The starting design was a 79-residue helical minibinder set against a Rieske domain-containing protein. Its structures and binding changes were all assessed by computation, not in the lab.

Target sequence: MGEMVKVAQKKDVAQSKGVAVEAGGRKVALFNVGGKYYAIDDECTHAGGSLSEGELDGHTVTCPWHGAEFDVQTGQVVGAPADVDVKGYKVVVDGEDIKIEV

Starting binder sequence: DFESRIKMYNKRGFKSVKELYSIIKEFFRVQSYNLYKKIKAGKLSKFEIIRKFFRIIKSLILDLLYLVYFIIKKKFNLQ

Predicted structure:
Amino acid sequence: MGEMVKVAQKKDVAQSKGVAVEAGGRKVALFNVGGKYYAIDDECTHAGGSLSEGELDGHTVTCPWHGAEFDVQTGQVVGAPADVDVKGYKVVVDGEDIKIEV
Amino acid sequence: DFESRIKMYNKRGFKSVKELYSIIKEFFRVQSYNLYKKIKAGKLSKFEIIRKFFRIIKSLILDLLYLVYFIIKKKFNLQ
């Protein structure tokens, strides 16, 4: 339904790492977990920390500011102090290109 | 990792030792609390608990090393 926007290439996102990308005027955190790619809003809902800069442990990213935890697959909060989910985005890999539906 | 955490702290530009110490203490408290909740929920194996505890301790050690570095820089004006 939404527009697919190329945001990165696979080589740009190392395993167990995140990068901040822009899609449809939104800042999105893109993560590589086990060769699969996931996208959520980059801004932590607690105090605005950058989730792409957070540590990944499996599918859980920890915001570097106050330690809120989110599931990168869904954007759901899984650890305090955040209590509002971030938006998750559909990711499609097309060859070496990573695209996000916005 | 350690490099990412240092970059984050440097980018934030803390004004005082007290501010940085408070942030480090709160971050450690939150990580410990979140692990405790997951343990209580029965969702982690013994191996997972030990691994997550080690990650929290490693993170605290790195934060405390940064705090020492910050104190030295501030006390000796080594910006």
């Amino acid at each position: 339904m939404g527009e697919m926007v190329k945001v990165a290439q696979k080589k740009d996102v190392a395993q167990s790492k995140g990068v901040a990308v822009e899609a449809g005027g939104r800042k999105v955190a893109l993560f590589n977990v086990g060769g699969k790619y996931y996208a959520i809003d980059d801004e932590c809902t607690h105090a605005g920390g950058s989730l792409s800069e957070g540590e990944l442990d499996g599918h859980t990213v920890t915001c570097p500011w106050h330690g809120a935890e989110f599931d990168v697959q869904t954007g759901q909060v899984v650890g305090a102090p955040a209590d509002v989910d971030v938006k998750g985005y559909k990711v499609v890999v097309d060859g070496e290109d990573i695209k996000i539906e916005v | 990792d350690f490099e990412s955490r240092i970059k984050m702290y440097n980018k934030r530009g803390f004004k005082s030792v007290k501010e940085l110490y408070s942030i480090i203490k709160e971050f450690f408290r939150v990580q410990s609390y979140n692990l405790y909740k997951k343990i209580k929920a029965g969702k982690l194996s013994k191996f997972e608990i030990i691994r997550k505890f080690f990650r929290i301790i490693k993170s605290l050690i790195l934060d405390l090393l940064y705090l020492v570095y910050f104190i030295i820089k501030k006390k000796f004006n080594l910006q």

Three binder helices met a surface made mostly of strands and loops. At the binder's N-terminal end, Asp1 and Lys11 formed salt bridges with target Lys17 and Glu53, while Met8 and Arg12 of helix 1 rested on target Pro64 and Trp65. Helix 2 lay across that same loop and extended to target Glu69 and Ala80. Helix 3 presented Arg51, Lys52 and Arg55 to an acidic target strand bearing Glu55 and Asp57. Each round changed the best binder so far, called the parent.

## Round 1: Q31M and Y33F

In helix 2, Gln31 hydrogen-bonded to the backbone of target Gly67, and Tyr33 lay against target Ala80. Introducing Q31M and Y33F greatly decreased predicted affinity, and the starting design remained the parent. The variant could not be placed reliably on the target. Methionine cannot replace glutamine's hydrogen bond, but the loss of the tyrosine hydroxyl may also have mattered.

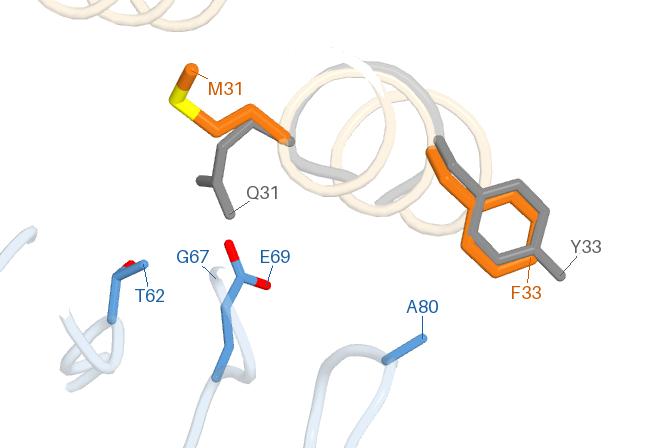
Q31M and Y33F are overlaid on the parent's pose near target Thr62, Gly67, Glu69 and Ala80, with old side chains gray, new ones orange and target residues blue. The close-ups each come from a single predicted structure, whose polar contacts are dashed; only those that persist from model to model count as bonds in the text.

## Round 2: I23M and F27K

Also in helix 2, Ile23 grazed target Trp65, while Phe27 covered target Thr62 and the loop from Pro64 to Gly67. Following I23M and F27K, the binder was predicted to bind more strongly, and it became the parent.

Met23 now packed against target Trp65. Lys27 lay along target Trp65 and His66 and hydrogen-bonded to the Pro64 backbone. Binder Tyr9 also gained a bond to that backbone, and binder Met8 reached target Glu53. Flexible side chains probably suited this loop, with methionine offering reach and lysine a donor for an exposed carbonyl, though their contributions were not separated.

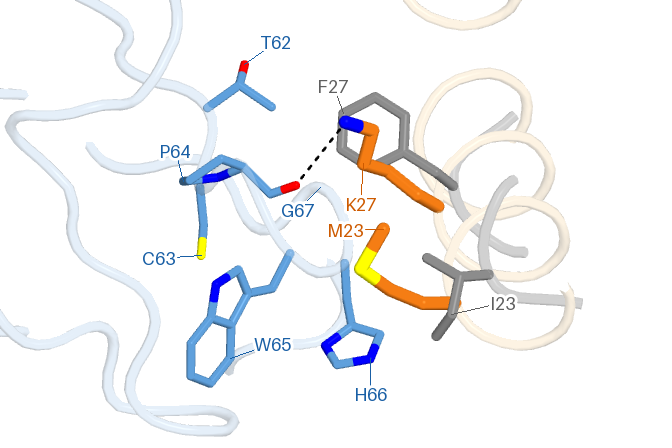
F27K and I23M are shown with target residues Thr62 through Gly67.

## Round 3: R12E and M23I

Arg12 in helix 1 and Met23 in helix 2 both leaned on target Trp65. Set against the parent, the R12E and M23I variant was far inferior in predicted binding and was dropped.

Glu12 kept contact with target Trp65 and added a hydrogen bond, but Ile23 only brushed Trp65 and His66. The contacts recently gained by binder Met8 and Tyr9 disappeared, and Lys27 came off target Trp65. The new bond apparently could not offset a looser fit around the loop.

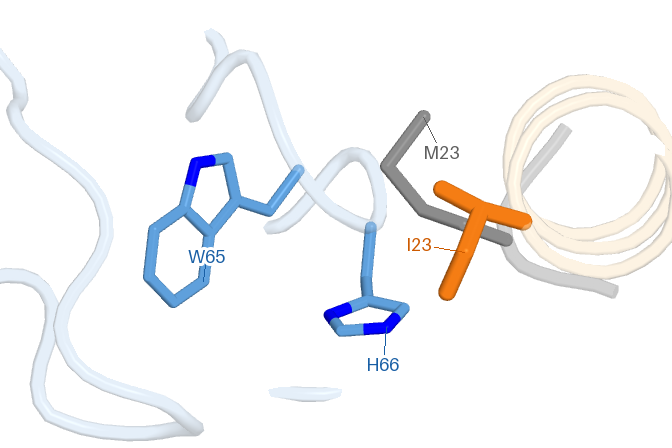
M23I is shown beside target Trp65 and His66.

## Round 4: N34R and F47K

The parent's Asn34, in helix 2, hydrogen-bonded to the backbones of target Gly67 and Ala80 and nestled against Glu69, Gly79 and Ala80. Phe47, in helix 3, had no lasting target contact. N34R and F47K yielded a binder expected to grip far less firmly, and the parent stayed. No dependable pose emerged. Arginine may have fitted poorly where a short amide linked two loops, although an effect of F47K on the binder's fold was also possible.

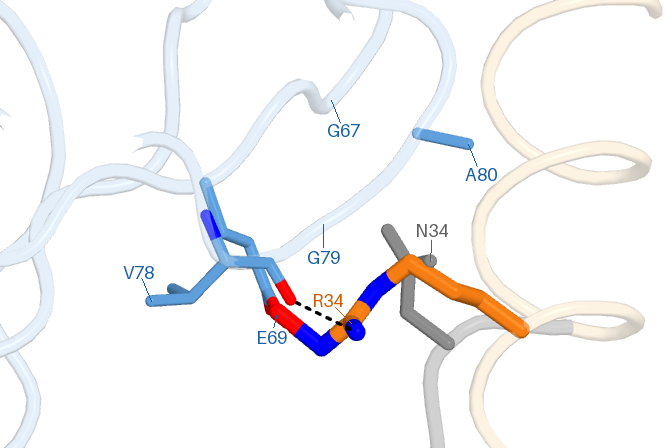
N34R is shown among target Gly67, Glu69, Val78, Gly79 and Ala80.

## Round 5: M8R and N34M

Met8 in helix 1 touched target Glu53 and Pro64, while binder Asn34 linked the two target loops. Predicted binding by the M8R and N34M variant trailed the parent's by a wide margin, so neither change was kept. Its placement was uncertain. Methionine at position 34 could not supply the amide's hydrogen bonds, and arginine at position 8 put a charge into a packing role. Either could have been costly.

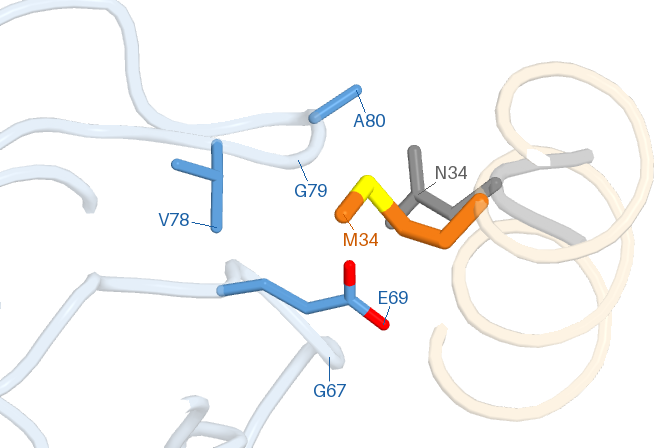
N34M is overlaid on the parent's pose near target Gly67, Glu69 and Val78 through Ala80.

## Round 6: N34Y and K38Y

One helical turn beyond Asn34 and its backbone bonds, binder Lys38 formed a salt bridge with target Glu69. Introducing N34Y and K38Y sharply lowered computed affinity, and the pair was discarded. The complex had no well-defined arrangement. Two bulky rings plausibly crowded the site while removing a favorable charge pair.

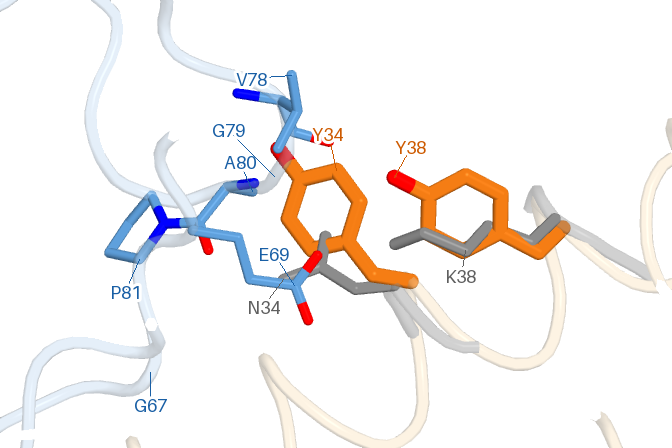
N34Y and K38Y are overlaid on the parent's pose near target Gly67, Glu69 and Val78 through Pro81.

## Round 7: M8R and R51K

Binder Met8 sat against target Glu53 and Pro64, and Arg51 in helix 3 paired with target Asp57. Following M8R and R51K, the binder was predicted to bind much more weakly, leaving the parent in place. There was no trustworthy pose to inspect. A second loss involving M8R cast suspicion on it, but it was never tested alone, and lysine preserves arginine's charge without its reach or geometry.

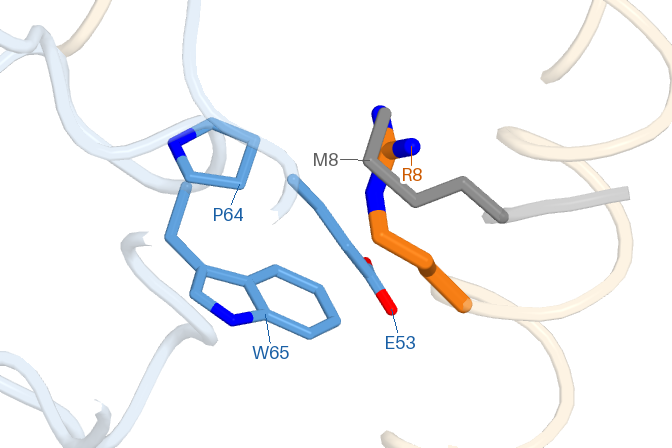
M8R is shown with target Glu53, Pro64 and Trp65.

## Round 8: K11N and N34H

Lys11 linked helix 1 to target Glu53, and binder Asn34 bonded to target Gly67 and Ala80. Compared with the parent, the K11N and N34H variant proved far inferior in modelled binding and was set aside. It found no convincing position on the target. Asparagine at position 11 gave up the charge needed for a salt bridge, and histidine, though polar, may not have matched the amide's shape at position 34.

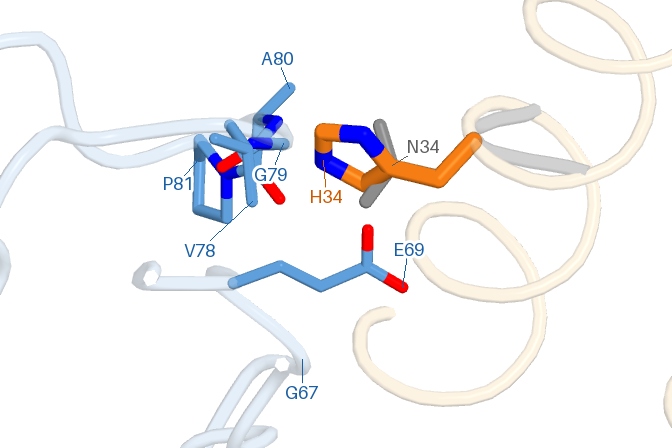
N34H is overlaid on the parent's pose beside target Gly67, Glu69 and Val78 through Pro81.

## Round 9: M23K and K52Y

Binder Met23 rested on target Trp65, and Lys52 in helix 3 paired with target Asp57. M23K and K52Y produced a binder with a much weaker predicted grip, so the parent was retained. Its contacts could not be assigned with confidence. The pair put a charge at a hydrophobic contact and removed one facing an acid, possibly weakening two parts of the interface at once.

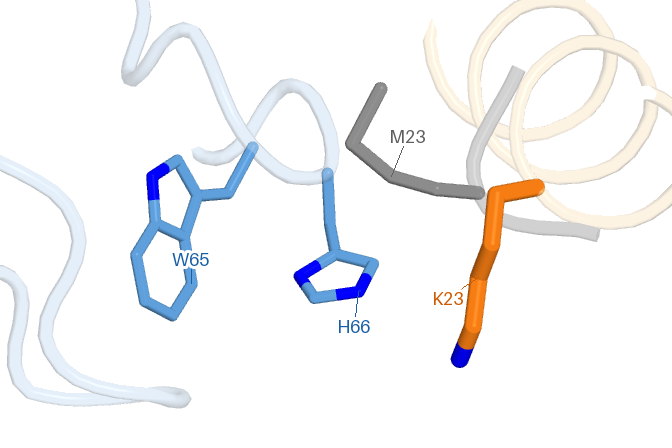
M23K is shown next to target Trp65 and His66.

## Round 10: S4E and Q31R

Ser4 in helix 1 made no consistent target contact, and Gln31 in this parent only skimmed target Thr62 and Gly67. Predicted binding by the S4E and Q31R variant far surpassed that of the parent, and both changes were carried forward.

Glu4 formed a salt bridge with target Lys17. Arg31 formed another with target Glu55 and packed against Thr62. The gain probably came from giving underused positions the length and charge to reach complementary partners, though neither change could be credited alone.

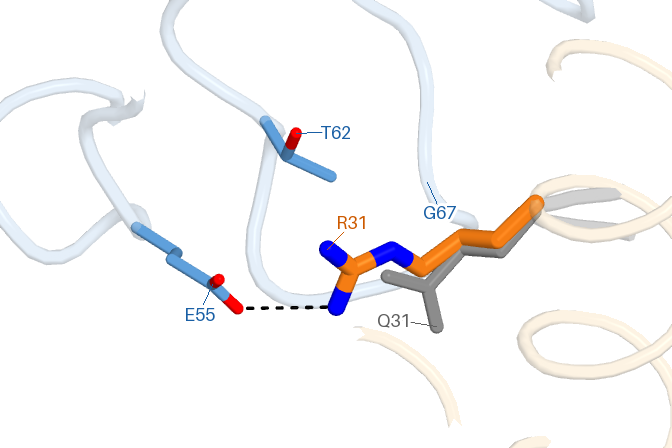
Q31R is shown with target Glu55, Thr62 and Gly67.

## Round 11: E4W and R31N

Binder Glu4 and Arg31 held the new salt bridges to target Lys17 and Glu55. Introducing E4W and R31N greatly reduced predicted affinity, and the parent stood.

Trp4 lay against target Glu53, while Asn31 scarcely reached target Thr62 and Gly67. Binder Arg5 picked up a salt bridge to target Glu55 and binder Lys38 bonded to the target Val78 backbone, but binder Arg55 lost its packing against Glu55. The substitute contacts seemingly did not repay the loss of the two original bridges.

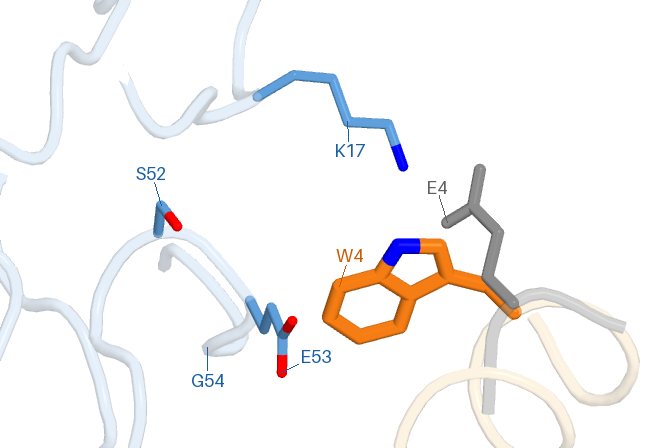
E4W is shown near target Lys17, Ser52, Glu53 and Gly54.

## Round 12: K18R and R29P

Neither Lys18 nor Arg29, both in helix 2, engaged the target steadily. Following K18R and R29P, the binder was predicted to bind about as strongly as before, and the changes were not adopted. The new residues also stayed out of the interface, which probably explained the tolerance. Binder Val30 did lose contact with target Gly67, perhaps because the neighboring proline disturbed the helix.

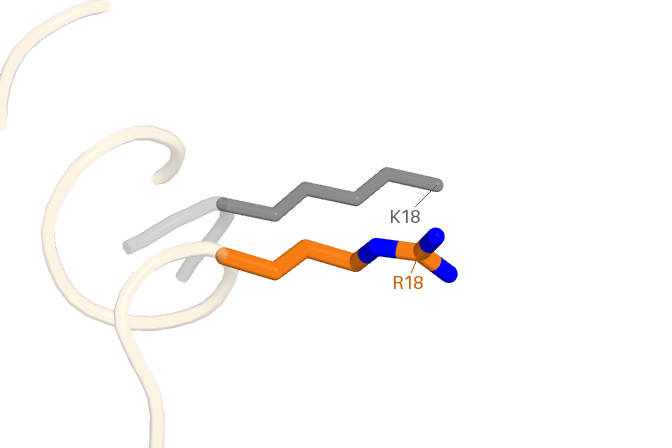
K18R is shown with no target residue close enough to draw.

## Round 13: S22N and E26D

In helix 2, Ser22 had no regular target partner and Glu26 just grazed target His66. Set against the parent, the S22N and E26D variant was essentially indistinguishable in computed binding, so the parent was kept. Neither new residue held a target contact, suggesting that the light touch on His66 had contributed little.

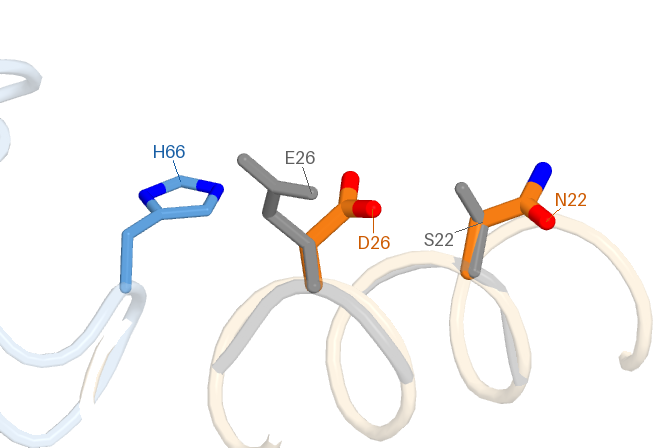
E26D and S22N are shown with target His66.

## Round 14: K27S and N34R

Binder Lys27 bonded to the target Pro64 backbone and lay against His66, while binder Asn34 spanned target Gly67 and Ala80. K27S and N34R yielded a binder predicted to hold on far less firmly, and both were rejected.

Ser27 touched target His66 but lacked the bond to Pro64. Arg34 retained both backbone bonds and added a salt bridge to target Glu69, yet no longer packed against Gly79 and Ala80. The binder also sat in a different pose, so the extra charge pair may have come at the expense of overall fit.

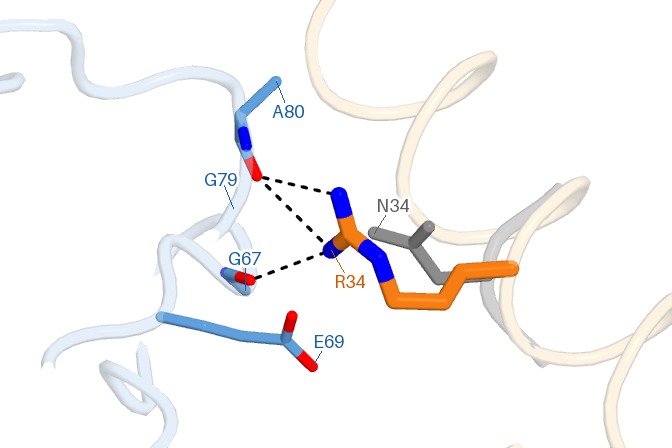
N34R is shown near target Gly67, Glu69, Gly79 and Ala80, with the parent overlaid on the new pose.

## Round 15: R31K and K52Q

Binder Arg31 engaged target Glu55 and Thr62, and binder Lys52 paired with target Asp57. Modelled binding by the R31K and K52Q variant trailed that of the parent, which was retained.

Lys31 rested on target Gly67 without bridging to Glu55, and Gln52 offered Asp57 a hydrogen bond in place of a salt bridge. Binder Arg55 lost its packing against target Glu55 and its bond to the Leu56 backbone, while binder Glu48 came close to the like-charged target Asp57. Poorer charge matching along the acidic strand was the likely cause.

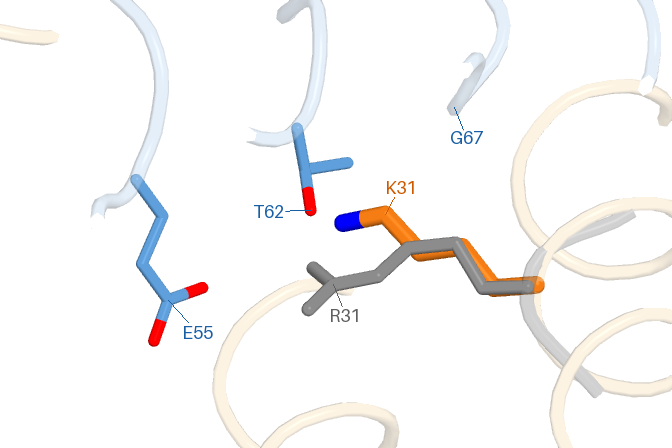
R31K is shown beside target Glu55, Thr62 and Gly67.

## Round 16: F76L and N77G

Phe76 and Asn77 lay at the end of helix 3, without persistent target contacts. Introducing F76L and N77G left predicted affinity about unchanged, and the parent continued. The replacements made no steady contacts either, consistent with this end contributing little to the interface.

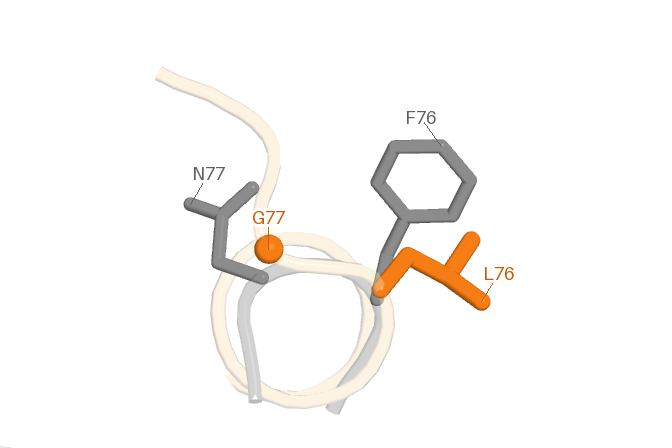
F76L and N77G are shown with no target residue near enough to include.

## Round 17: K38D and R51I

Binder Lys38 and Arg51 formed salt bridges with target Glu69 and Asp57, respectively. Following K38D and R51I, the binder was expected to bind far more weakly, and neither change was kept. No reliable pose was found. Placing an acid opposite target Glu69 probably caused repulsion, while isoleucine offered target Asp57 no charge to pair with.

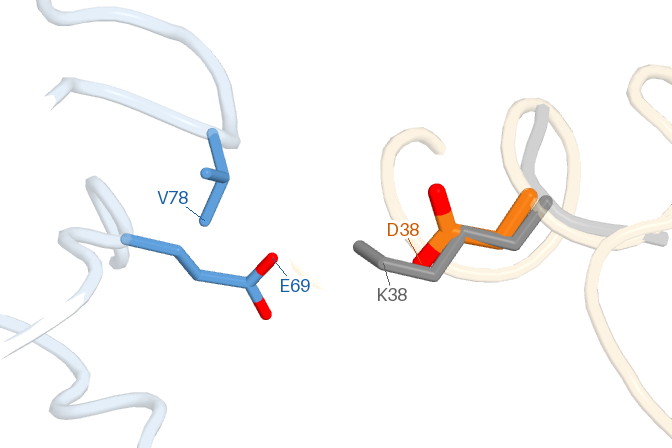
K38D is shown with target Glu69 and Val78.

## What the predictions favored

The best design came from round 10. It carried S4E, I23M, F27K and Q31R, had a confidently modelled interface, and was predicted to bind far better than the start.

Final binder sequence: DFEERIKMYNKRGFKSVKELYSMIKEKFRVRSYNLYKKIKAGKLSKFEIIRKFFRIIKSLILDLLYLVYFIIKKKFNLQ

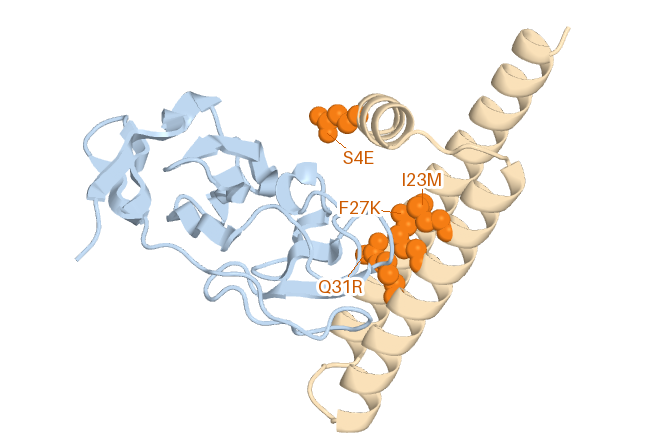
The final complex is shown with the target pale blue, the binder pale orange and side chains that differ from the start as orange spheres.

The predictions favored long, positive binder side chains facing the target's acids: Lys11 for Glu53, Arg31 and Arg55 for Glu55, Lys38 for Glu69, and Arg51, Lys52 and Arg55 for Asp57. Binder Glu4 supplied the opposite charge for target Lys17. Around the target loop from Pro64 to Gly67, they favored packing by binder Met8, Arg12, Met23 and Val30, with Tyr9 and Lys27 donating hydrogen bonds to the backbone. Position 34 appeared to call for asparagine's compact amide, since every variant replacing it fared far worse, although each also carried a second change.

The predictions argued against bulk at position 34, added charge at positions 8 and 23, shorter side chains at positions 27 and 31, and neutralizing or reversing the salt-bridge partners. Changes outside the interface made little difference. Because all changes came in pairs, the evidence was firmer for the overall pattern of matched charges around closely fitted loops than for any single residue.